# Recognition of a nucleotidyltransferase domain by a helical minibinder

The target was a polymerase beta nucleotidyltransferase domain-containing protein, and the sequence used may represent just one domain of it.

Target sequence: MNRNALLDMLRSRVPDLMAIYAFGSRTQGTHGSQSDLDLAVLVAGYAEPLALWALSGELADVAQCPVDLLDLRAASTVMQYQIITTGMRWWARDAQAALYEAAILSEKTALDTARAGLLEDIDKRGHVYGR

Starting minibinder, 63 residues: SRRRRRRRRLVHELFARLMRILARNPGRSEEMRAIARAIVARAERTQSYREAIRALAYLLMLA

Folding the sequences together gives this model.
């Protein structure tokens, strides 16, 4: 896989690009030669979804495997957390990527706290109803 | 896998919904139909349905 060619294409074609992440099986050591290359971009604002879809096809020709290219800011909190904690940051424009990653970690922590409280409430109601 | 089958089903459901909307608005719809068909064709060829779901959902928002 030619990482530099992929980086050059992404940096030239994605407007307002702030960072590029690789994630999924190829960063976890669980991939085969035909596994998708999972990439995420962080831009100022949101990337245009059809442009990303079209670009992922061009990246696939370079990578010689299917490419799934997504907008990090548009991904779910769980997916964002997985990308930044288990993936690899291939490139960053400046420190703004690190600030966004900190915001993702904060949001995931709040989400986990809220879900733990809900599950505890369900357990308590279940025992009361058993009467 | 069950996840891949669920995603594939969702791709085809989104495509059918989009085609129904475009049939009711035939004017500028031929380019959007062609893009939607290309999205599904790539998904079937690659067995990669996640990007197709995002792209088709966006087309539905535009339609």
């Amino acid at each position: 896989m030619n990482r530099n060619a992929l980086l050059d294409m992404l940096r030239s074609r994605v407007p307002d690009l702030m960072a590029i992440y690789a994630f999924g099986s190829r960063t976890q050591g669980t991939h085969g030669s035909q596994s998708d290359l999972d990439l995420a971009v962080l831009v100022a604002g949101y990337a245009e979804p059809l442009a990303l879809w079209a670009l992922s096809g061009e990246l696939a020709d370079v990578a010689q495997c299917p490419v799934d290219l997504l907008d990090l800011r548009a991904a779910s909190t769980v997916m964002q957390y997985q990308i930044i904690t288990t993936g690899m940051r291939w490139w960053a424009r400046d420190a703004q990527a690190a600030l966004y990653e900190a915001a993702i970690l904060s949001e995931k922590t709040a989400l986990d706290t809220a879900r733990a409280g809900l599950l505890e409430d369900i357990d308590k109601r279940g025992h009361v109803y058993g009467r | 896998s069950r996840r891949r089958r669920r995603r594939r089903r969702l791709v085809h459901e989104l495509f059918a919904r989009l085609m129904r909307i475009l049939a009711r608005n035939p004017g500028r719809s031929e380019e959007m139909r062609a893009i939607a068909r290309a999205i599904v064709a790539r998904a079937e060829r690659t067995q990669s349905y996640r990007e197709a779901i995002r792209a088709l959902a966006y087309l539905l928002m535009l339609a």

The site on the target had two chemical characters. A helical stretch presented the nonpolar side chains of Pro49, Leu50 and Trp53, with Glu48 just before it and Ser56 farther along. Neighbouring strands and loops supplied the acidic Asp36, Asp38 and Asp68, together with Pro66 and Leu70. The minibinder faced this surface with its second and third helices and the loop between them.

Each design was made by mutating the best binder so far, called the parent sequence, and was compared with it. All structures and effects on binding were computed rather than measured, and the predictions may be mistaken.

## 1. Glu51 to Arg

Mutating Glu51 to Arg, in the binder's third helix, gave a design that ranked far lower than the parent sequence. The glutamate had rested against target Trp53 and hydrogen-bonded to Ser56, but lay close to the like charge of Asp68. Although a positive charge might have relieved that repulsion, no reliable complex was predicted. The longer arginine may not have fitted, and Glu51 was retained.

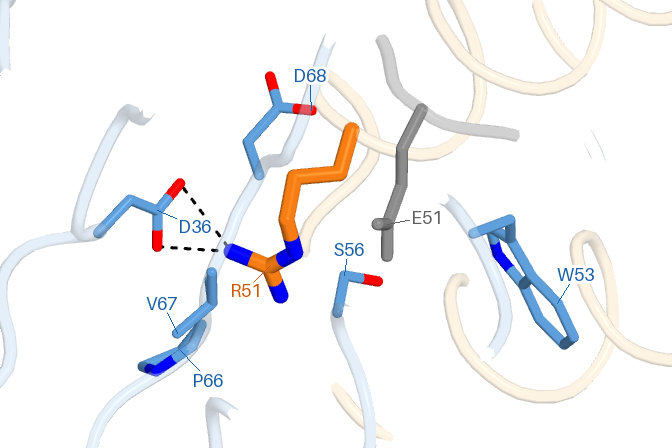
Glu51 to Arg, with the old side chain gray, the new one orange, and target residues including Trp53, Ser56 and Asp68 blue. Throughout, dashed lines are the polar contacts of just the one model drawn; some don't hold up in repeat predictions, and the text doesn't count them.

## 2. Ile35 to Ala

The predicted effect of Ile35 to Ala, in the second helix, was positive. Isoleucine had touched target Leu50, whereas alanine made no lasting contact with the target. That lost contact did not explain the gain, though alanine's strong preference for helices may have contributed. This design became the parent sequence.

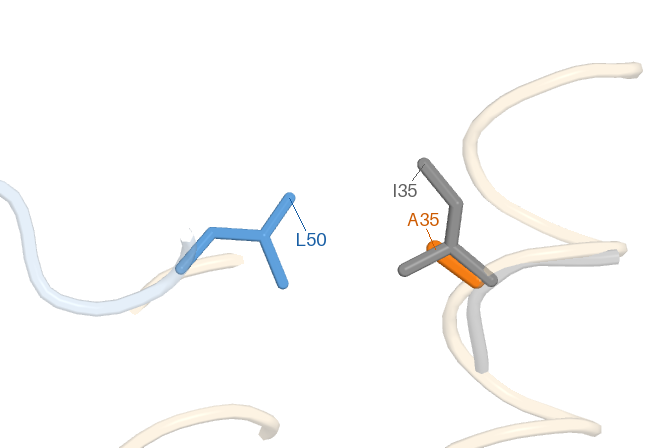
Ile35 to Ala beside target Leu50.

## 3. Ala55 to Leu

With Ala55 to Leu in the third helix, the design ranked far lower and was set aside. The alanine methyl group had lain against target Trp53, and with leucine the binder could not be placed with confidence. A small side chain lets a helix approach an aromatic ring closely, so the added bulk probably obstructed that approach.

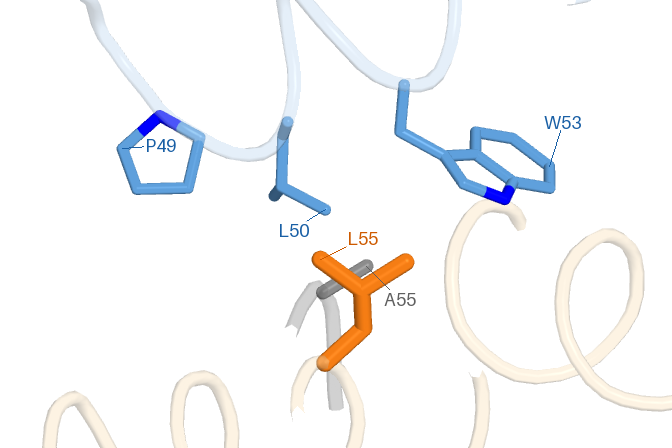
Ala55 to Leu with target Pro49, Leu50 and Trp53.

## 4. Ile39 to Tyr and Arg42 to Tyr

Two mutations in the second helix, Ile39 to Tyr and Arg42 to Tyr, had a strongly negative predicted effect and were not kept. Both original residues had pressed against target Trp53, and Arg42 had also hydrogen-bonded to its backbone and to target Ser56. The variant had no well-defined binding mode. Two rigid rings may have crowded the tryptophan or disrupted those bonds, but their separate effects were unknown.

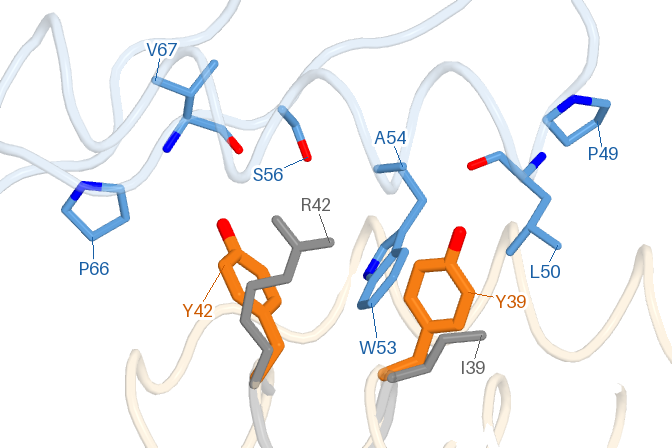
Ile39 to Tyr and Arg42 to Tyr, overlaid on the parent's pose near target Leu50, Trp53 and Ser56.

## 5. Arg54 to Glu

The design carrying Arg54 to Glu, in the third helix, ranked far lower. Arginine had formed a salt bridge with target Asp68, and after the mutation the binder's position became uncertain. The likely cause was the exchange of an attractive ion pair for two repelling carboxylates. Arg54 stayed.

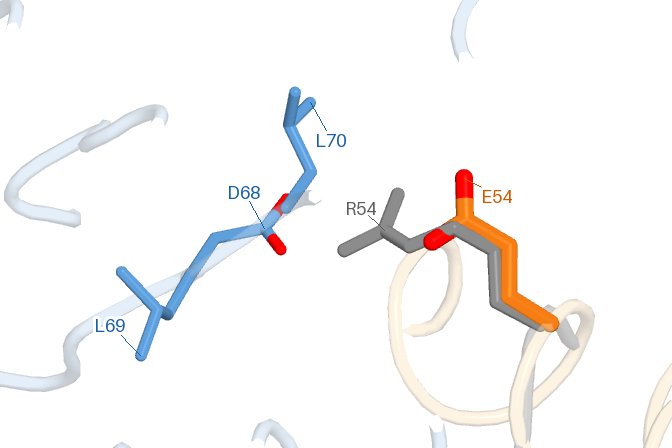
Arg54 to Glu, overlaid on the parent's pose beside target Asp68, Leu69 and Leu70.

## 6. Arg42 to Gly

Changing Arg42 to Gly in the second helix had a large negative predicted effect, and the parent sequence stood. Glycine had no side chain to cover target Trp53 or to reach its backbone and Ser56, and no convincing complex emerged. The loss of these interactions was a plausible cause, perhaps compounded by glycine's tendency to loosen helices.

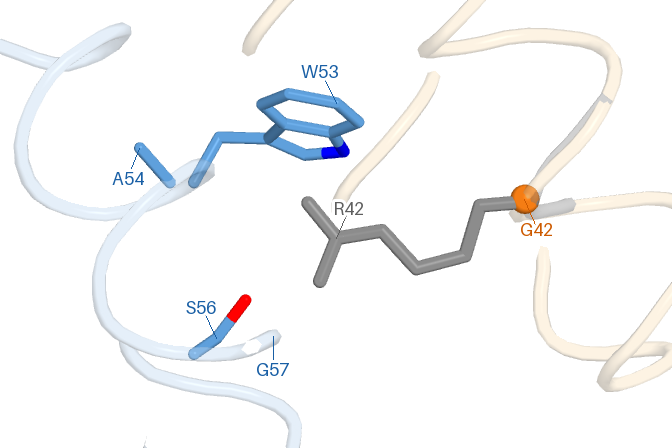
Arg42 to Gly, superimposed on the parent's pose near target Trp53 and Ser56.

## 7. Arg50 to Glu

Arg50 to Glu, near the start of the third helix, ranked far lower and was discarded. The arginine had made salt bridges to target Asp38 and Asp68, while the variant found no dependable placement. A guanidinium group can engage neighbouring carboxylates together, whereas glutamate would probably be repelled by both.

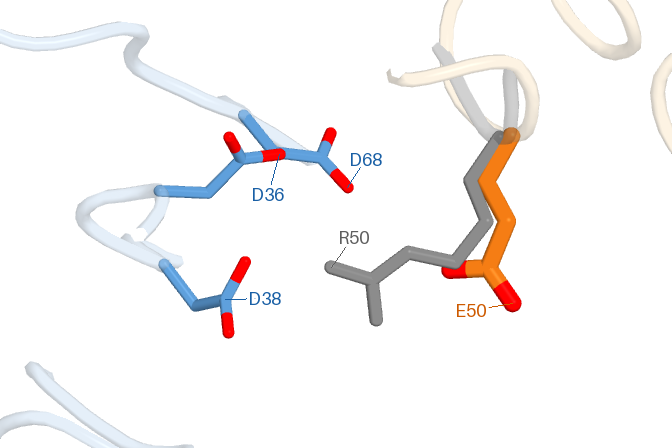
Arg50 to Glu, overlaid on the parent's pose among target Asp36, Asp38 and Asp68.

## 8. Ala38 to Leu

For Ala38 to Leu, in the second helix, the predicted effect was strongly negative. Alanine had only grazed target Trp53, yet leucine left the arrangement of the complex in doubt. So slight a contact explained little, although there may have been no room for a larger side chain. Alanine was retained.

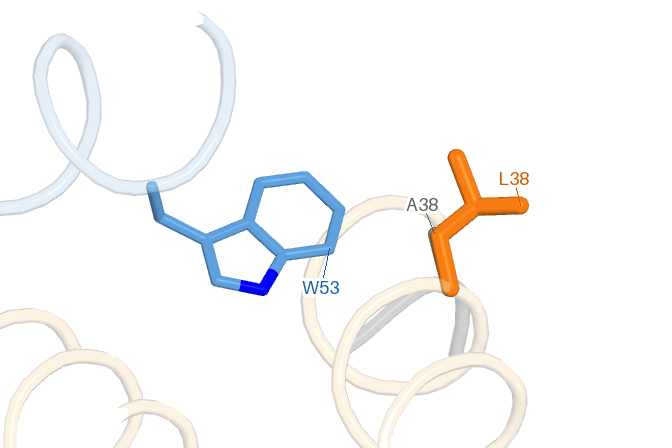
Ala38 to Leu, superimposed on the parent's pose beside target Trp53.

## 9. Glu51 to Pro

With Glu51 to Pro, early in the third helix, the design ranked far higher and became the parent sequence, carrying Ala35 with it. Proline gave up the glutamate's contacts with target Trp53 and Ser56 and settled against Asp68.

A compact, neutral ring thus replaced a negative charge beside an acidic target residue. This probably removed repulsion without the length of the arginine tried earlier. Proline is also often well tolerated in the first turn of a helix, where it may have steadied the backbone.

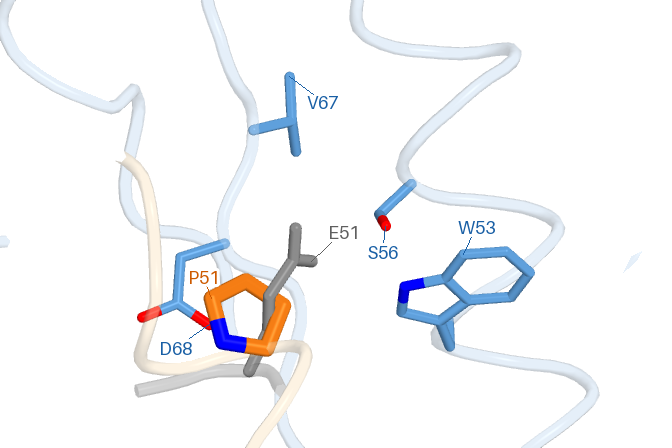
Glu51 to Pro with target Trp53, Ser56, Val67 and Asp68.

## 10. Ile39 to Tyr and Arg50 to His

Combining Ile39 to Tyr in the second helix with Arg50 to His in the third gave a design that ranked far lower. In the parent sequence, Ile39 met target Trp53, and Arg50 now paired with target Asp36 as well as Asp38 and Asp68. The variant lacked a reliable binding mode. Histidine, shorter and mostly uncharged, probably served the acidic cluster poorly, and tyrosine may have crowded the tryptophan. Neither mutation was tested alone, and neither was kept.

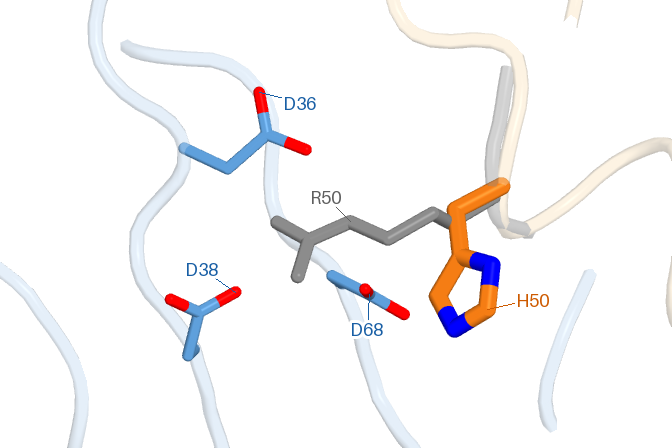
Arg50 to His, overlaid on the parent's pose near target Asp36, Asp38 and Asp68.

## 11. Gly27 to Glu and Met61 to Arg

Together, Gly27 to Glu in the second helix and Met61 to Arg in the third had a positive predicted effect. Neither position made persistent contact with the target before or after, so the interface offered no explanation. Better helix formation or a more polar binder surface may have helped, but neither mutation could be credited alone. Both entered the parent sequence.

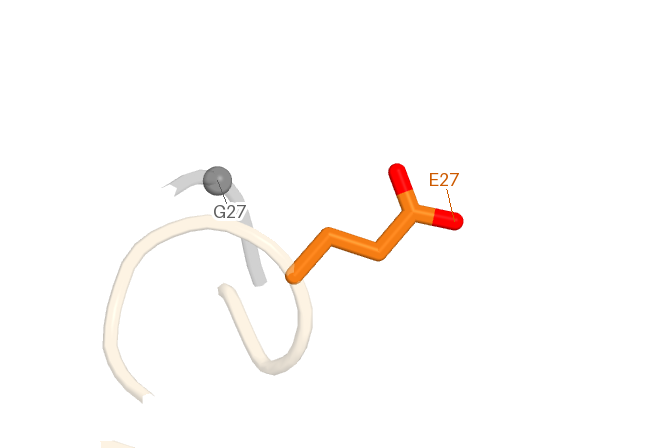
Gly27 to Glu, with no target residue close enough to be drawn.

## 12. Leu22 to Tyr and Ile39 to Val

The ranking was essentially unchanged by Leu22 to Tyr in the first helix and Ile39 to Val in the second. Binder position 22 had no steady contact with the target in either form. Valine preserved the contact with target Trp53, although binder Leu59 lost touch with target Leu50. The smaller branched side chain appeared adequate, but the pair was not adopted.

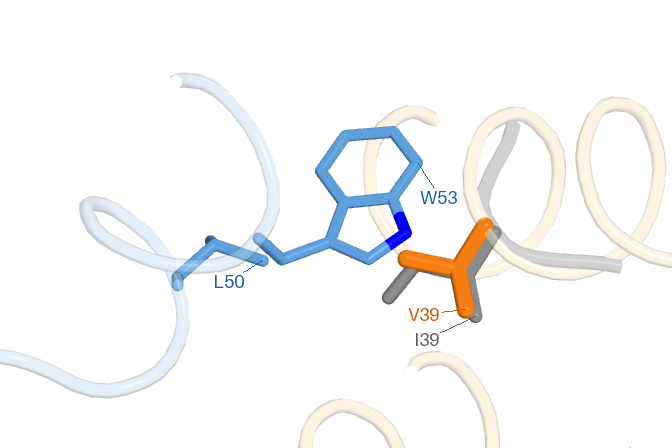
Ile39 to Val beside target Leu50 and Trp53.

## 13. Gln47 to Gly

Gln47 to Gly, in the loop between the second and third helices, ranked about level with the parent sequence. Neither residue engaged the target consistently, and the loop seemed to tolerate glycine's flexibility. Gln47 remained.

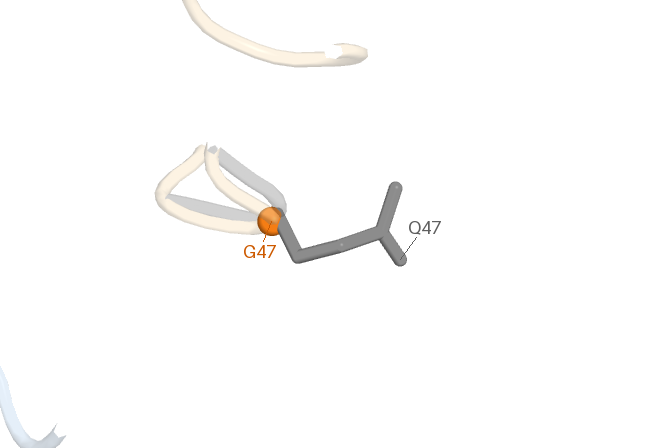
Gln47 to Gly, with no target residue near enough to appear.

## 14. Arg42 to Asn and Pro51 to Ile

Pairing Arg42 to Asn in the second helix with Pro51 to Ile in the third had a strongly negative predicted effect. Arg42 had held target Trp53 and Ser56, and Pro51 had leaned on target Asp68; without them, the binder's placement was uncertain. Asparagine may have been too short to reproduce the hydrogen bonds, and isoleucine too bulky for the proline's space. Either could have been responsible, and both were dropped.

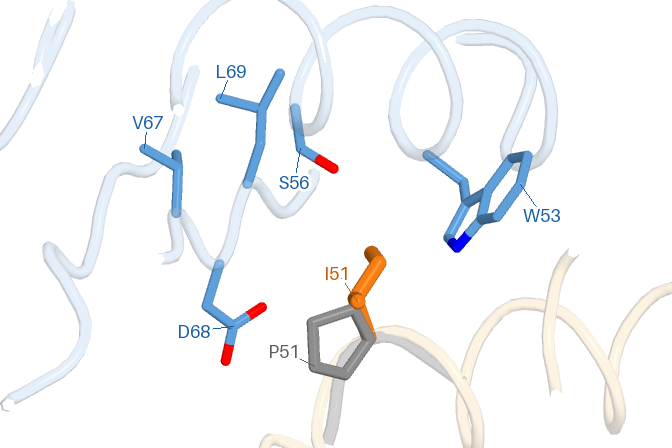
Pro51 to Ile, superimposed on the parent's pose near target Trp53, Ser56 and Asp68.

## 15. Arg42 to Leu

The second-helix mutation Arg42 to Leu ranked far lower and was not retained. Leucine could in principle cover part of target Trp53, but its side chain could not hydrogen-bond to that residue's backbone or to Ser56. No trustworthy complex was predicted. Taken with the other replacements here, this suggested that the position needed both reach and hydrogen-bond donors.

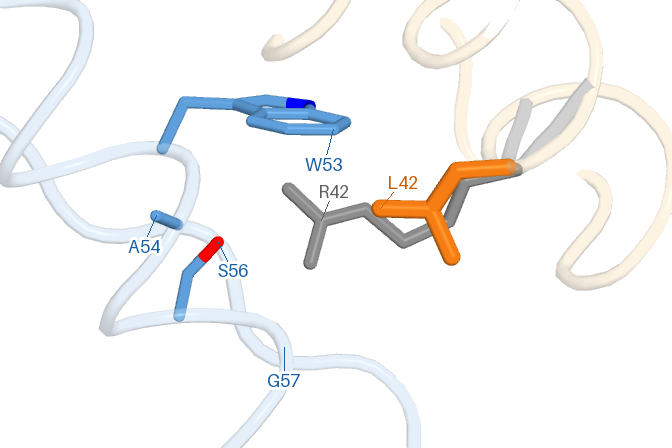
Arg42 to Leu, overlaid on the parent's pose beside target Trp53 and Ser56.

## 16. Arg28 to Glu and Met32 to Arg

The predicted effect of Arg28 to Glu with Met32 to Arg, both in the second helix, was roughly neutral. Neither position had a stable target contact before or after, which may explain why the charge changes were tolerated. Binder Tyr58 lost its packing against target Glu48 with no evident net cost. The parent sequence was kept.

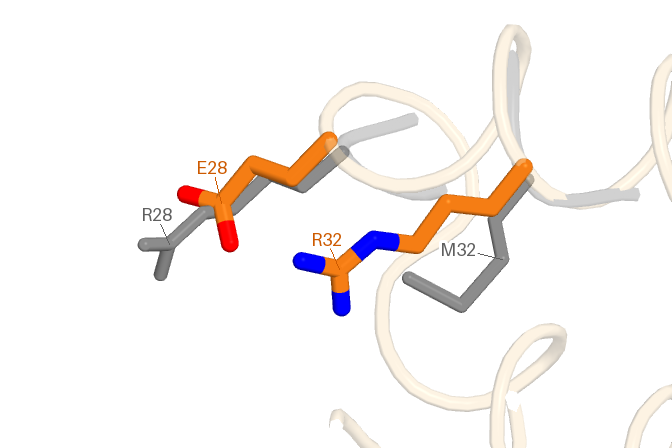
Arg28 to Glu and Met32 to Arg, with no target residue within drawing range.

## 17. Arg54 to Met and Tyr58 to Thr

A design with Arg54 to Met and Tyr58 to Thr, both in the third helix, ranked far lower and was set aside. Arg54 had paired with target Asp68 and touched Leu70. Tyr58 had hydrogen-bonded to target Glu48 and lain across Glu48, Pro49 and Leu50. The variant had no clear binding geometry, plausibly because methionine lacked the charge and threonine the broad ring, though their contributions could not be separated.

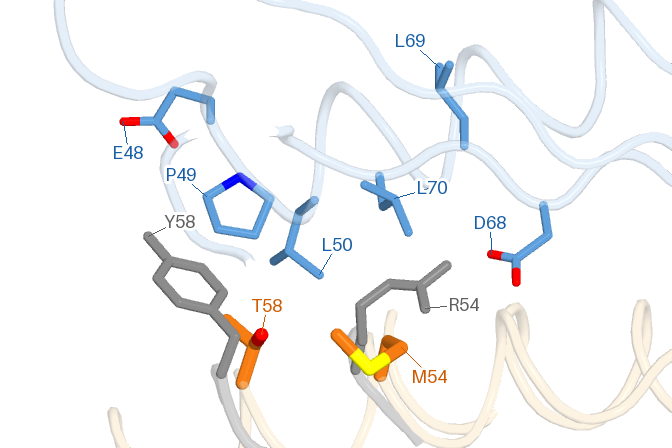
Arg54 to Met and Tyr58 to Thr with target Glu48, Pro49, Leu50, Asp68 and Leu70.

## 18. Ile39 to Val

On its own, Ile39 to Val in the second helix ranked about the same as the parent sequence. Valine again reached target Trp53, and binder Leu59 again lost contact with target Leu50. Either branched aliphatic residue seemed to suit the tryptophan, and isoleucine stayed.

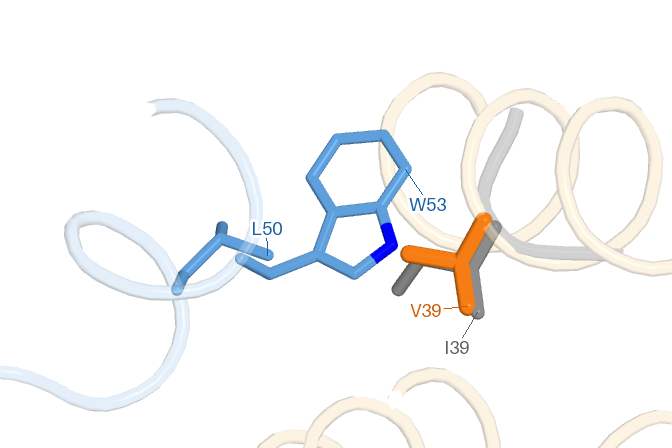
Ile39 to Val near target Leu50 and Trp53.

## The final design and the target's preferences

The best design overall was the eleventh, which combined Gly27 to Glu, Ile35 to Ala, Glu51 to Pro and Met61 to Arg. It ranked far higher than the starting minibinder, and its interface was predicted with confidence.

Final sequence: SRRRRRRRRLVHELFARLMRILARNPERSEEMRAAARAIVARAERTQSYRPAIRALAYLLRLA

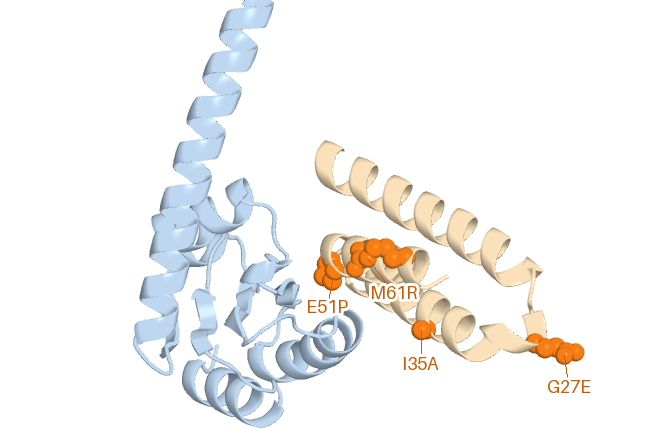
The final complex, with the target pale blue, the binder pale orange and the side chains that differ from the start shown as orange spheres.

At the target's Asp36, Asp38 and Asp68, the predictions favored complementary charge, supplied by binder Arg50 and Arg54. Beside these they favored a compact, neutral proline at position 51 over either glutamate or arginine. Binder Ser48, which was never varied, hydrogen-bonded to target Asp36 and touched Pro66.

Around target Trp53, they favored arginine at binder position 42 for both packing and hydrogen bonding, isoleucine or valine at 39, and alanine at 38 and 55. Binder Tyr58 covered target Glu48 through Leu50, although its importance was never isolated. The contacts of binder Ile35 and Leu59 with Leu50 appeared dispensable.

The changes to avoid, according to the predictions, were acidic residues facing the aspartates, replacement of Arg42, and added bulk beside the tryptophan. The favored binder fitted closely around that ring and met the neighbouring acidic patch with arginines, while leaving more freedom at the positions tested away from the interface.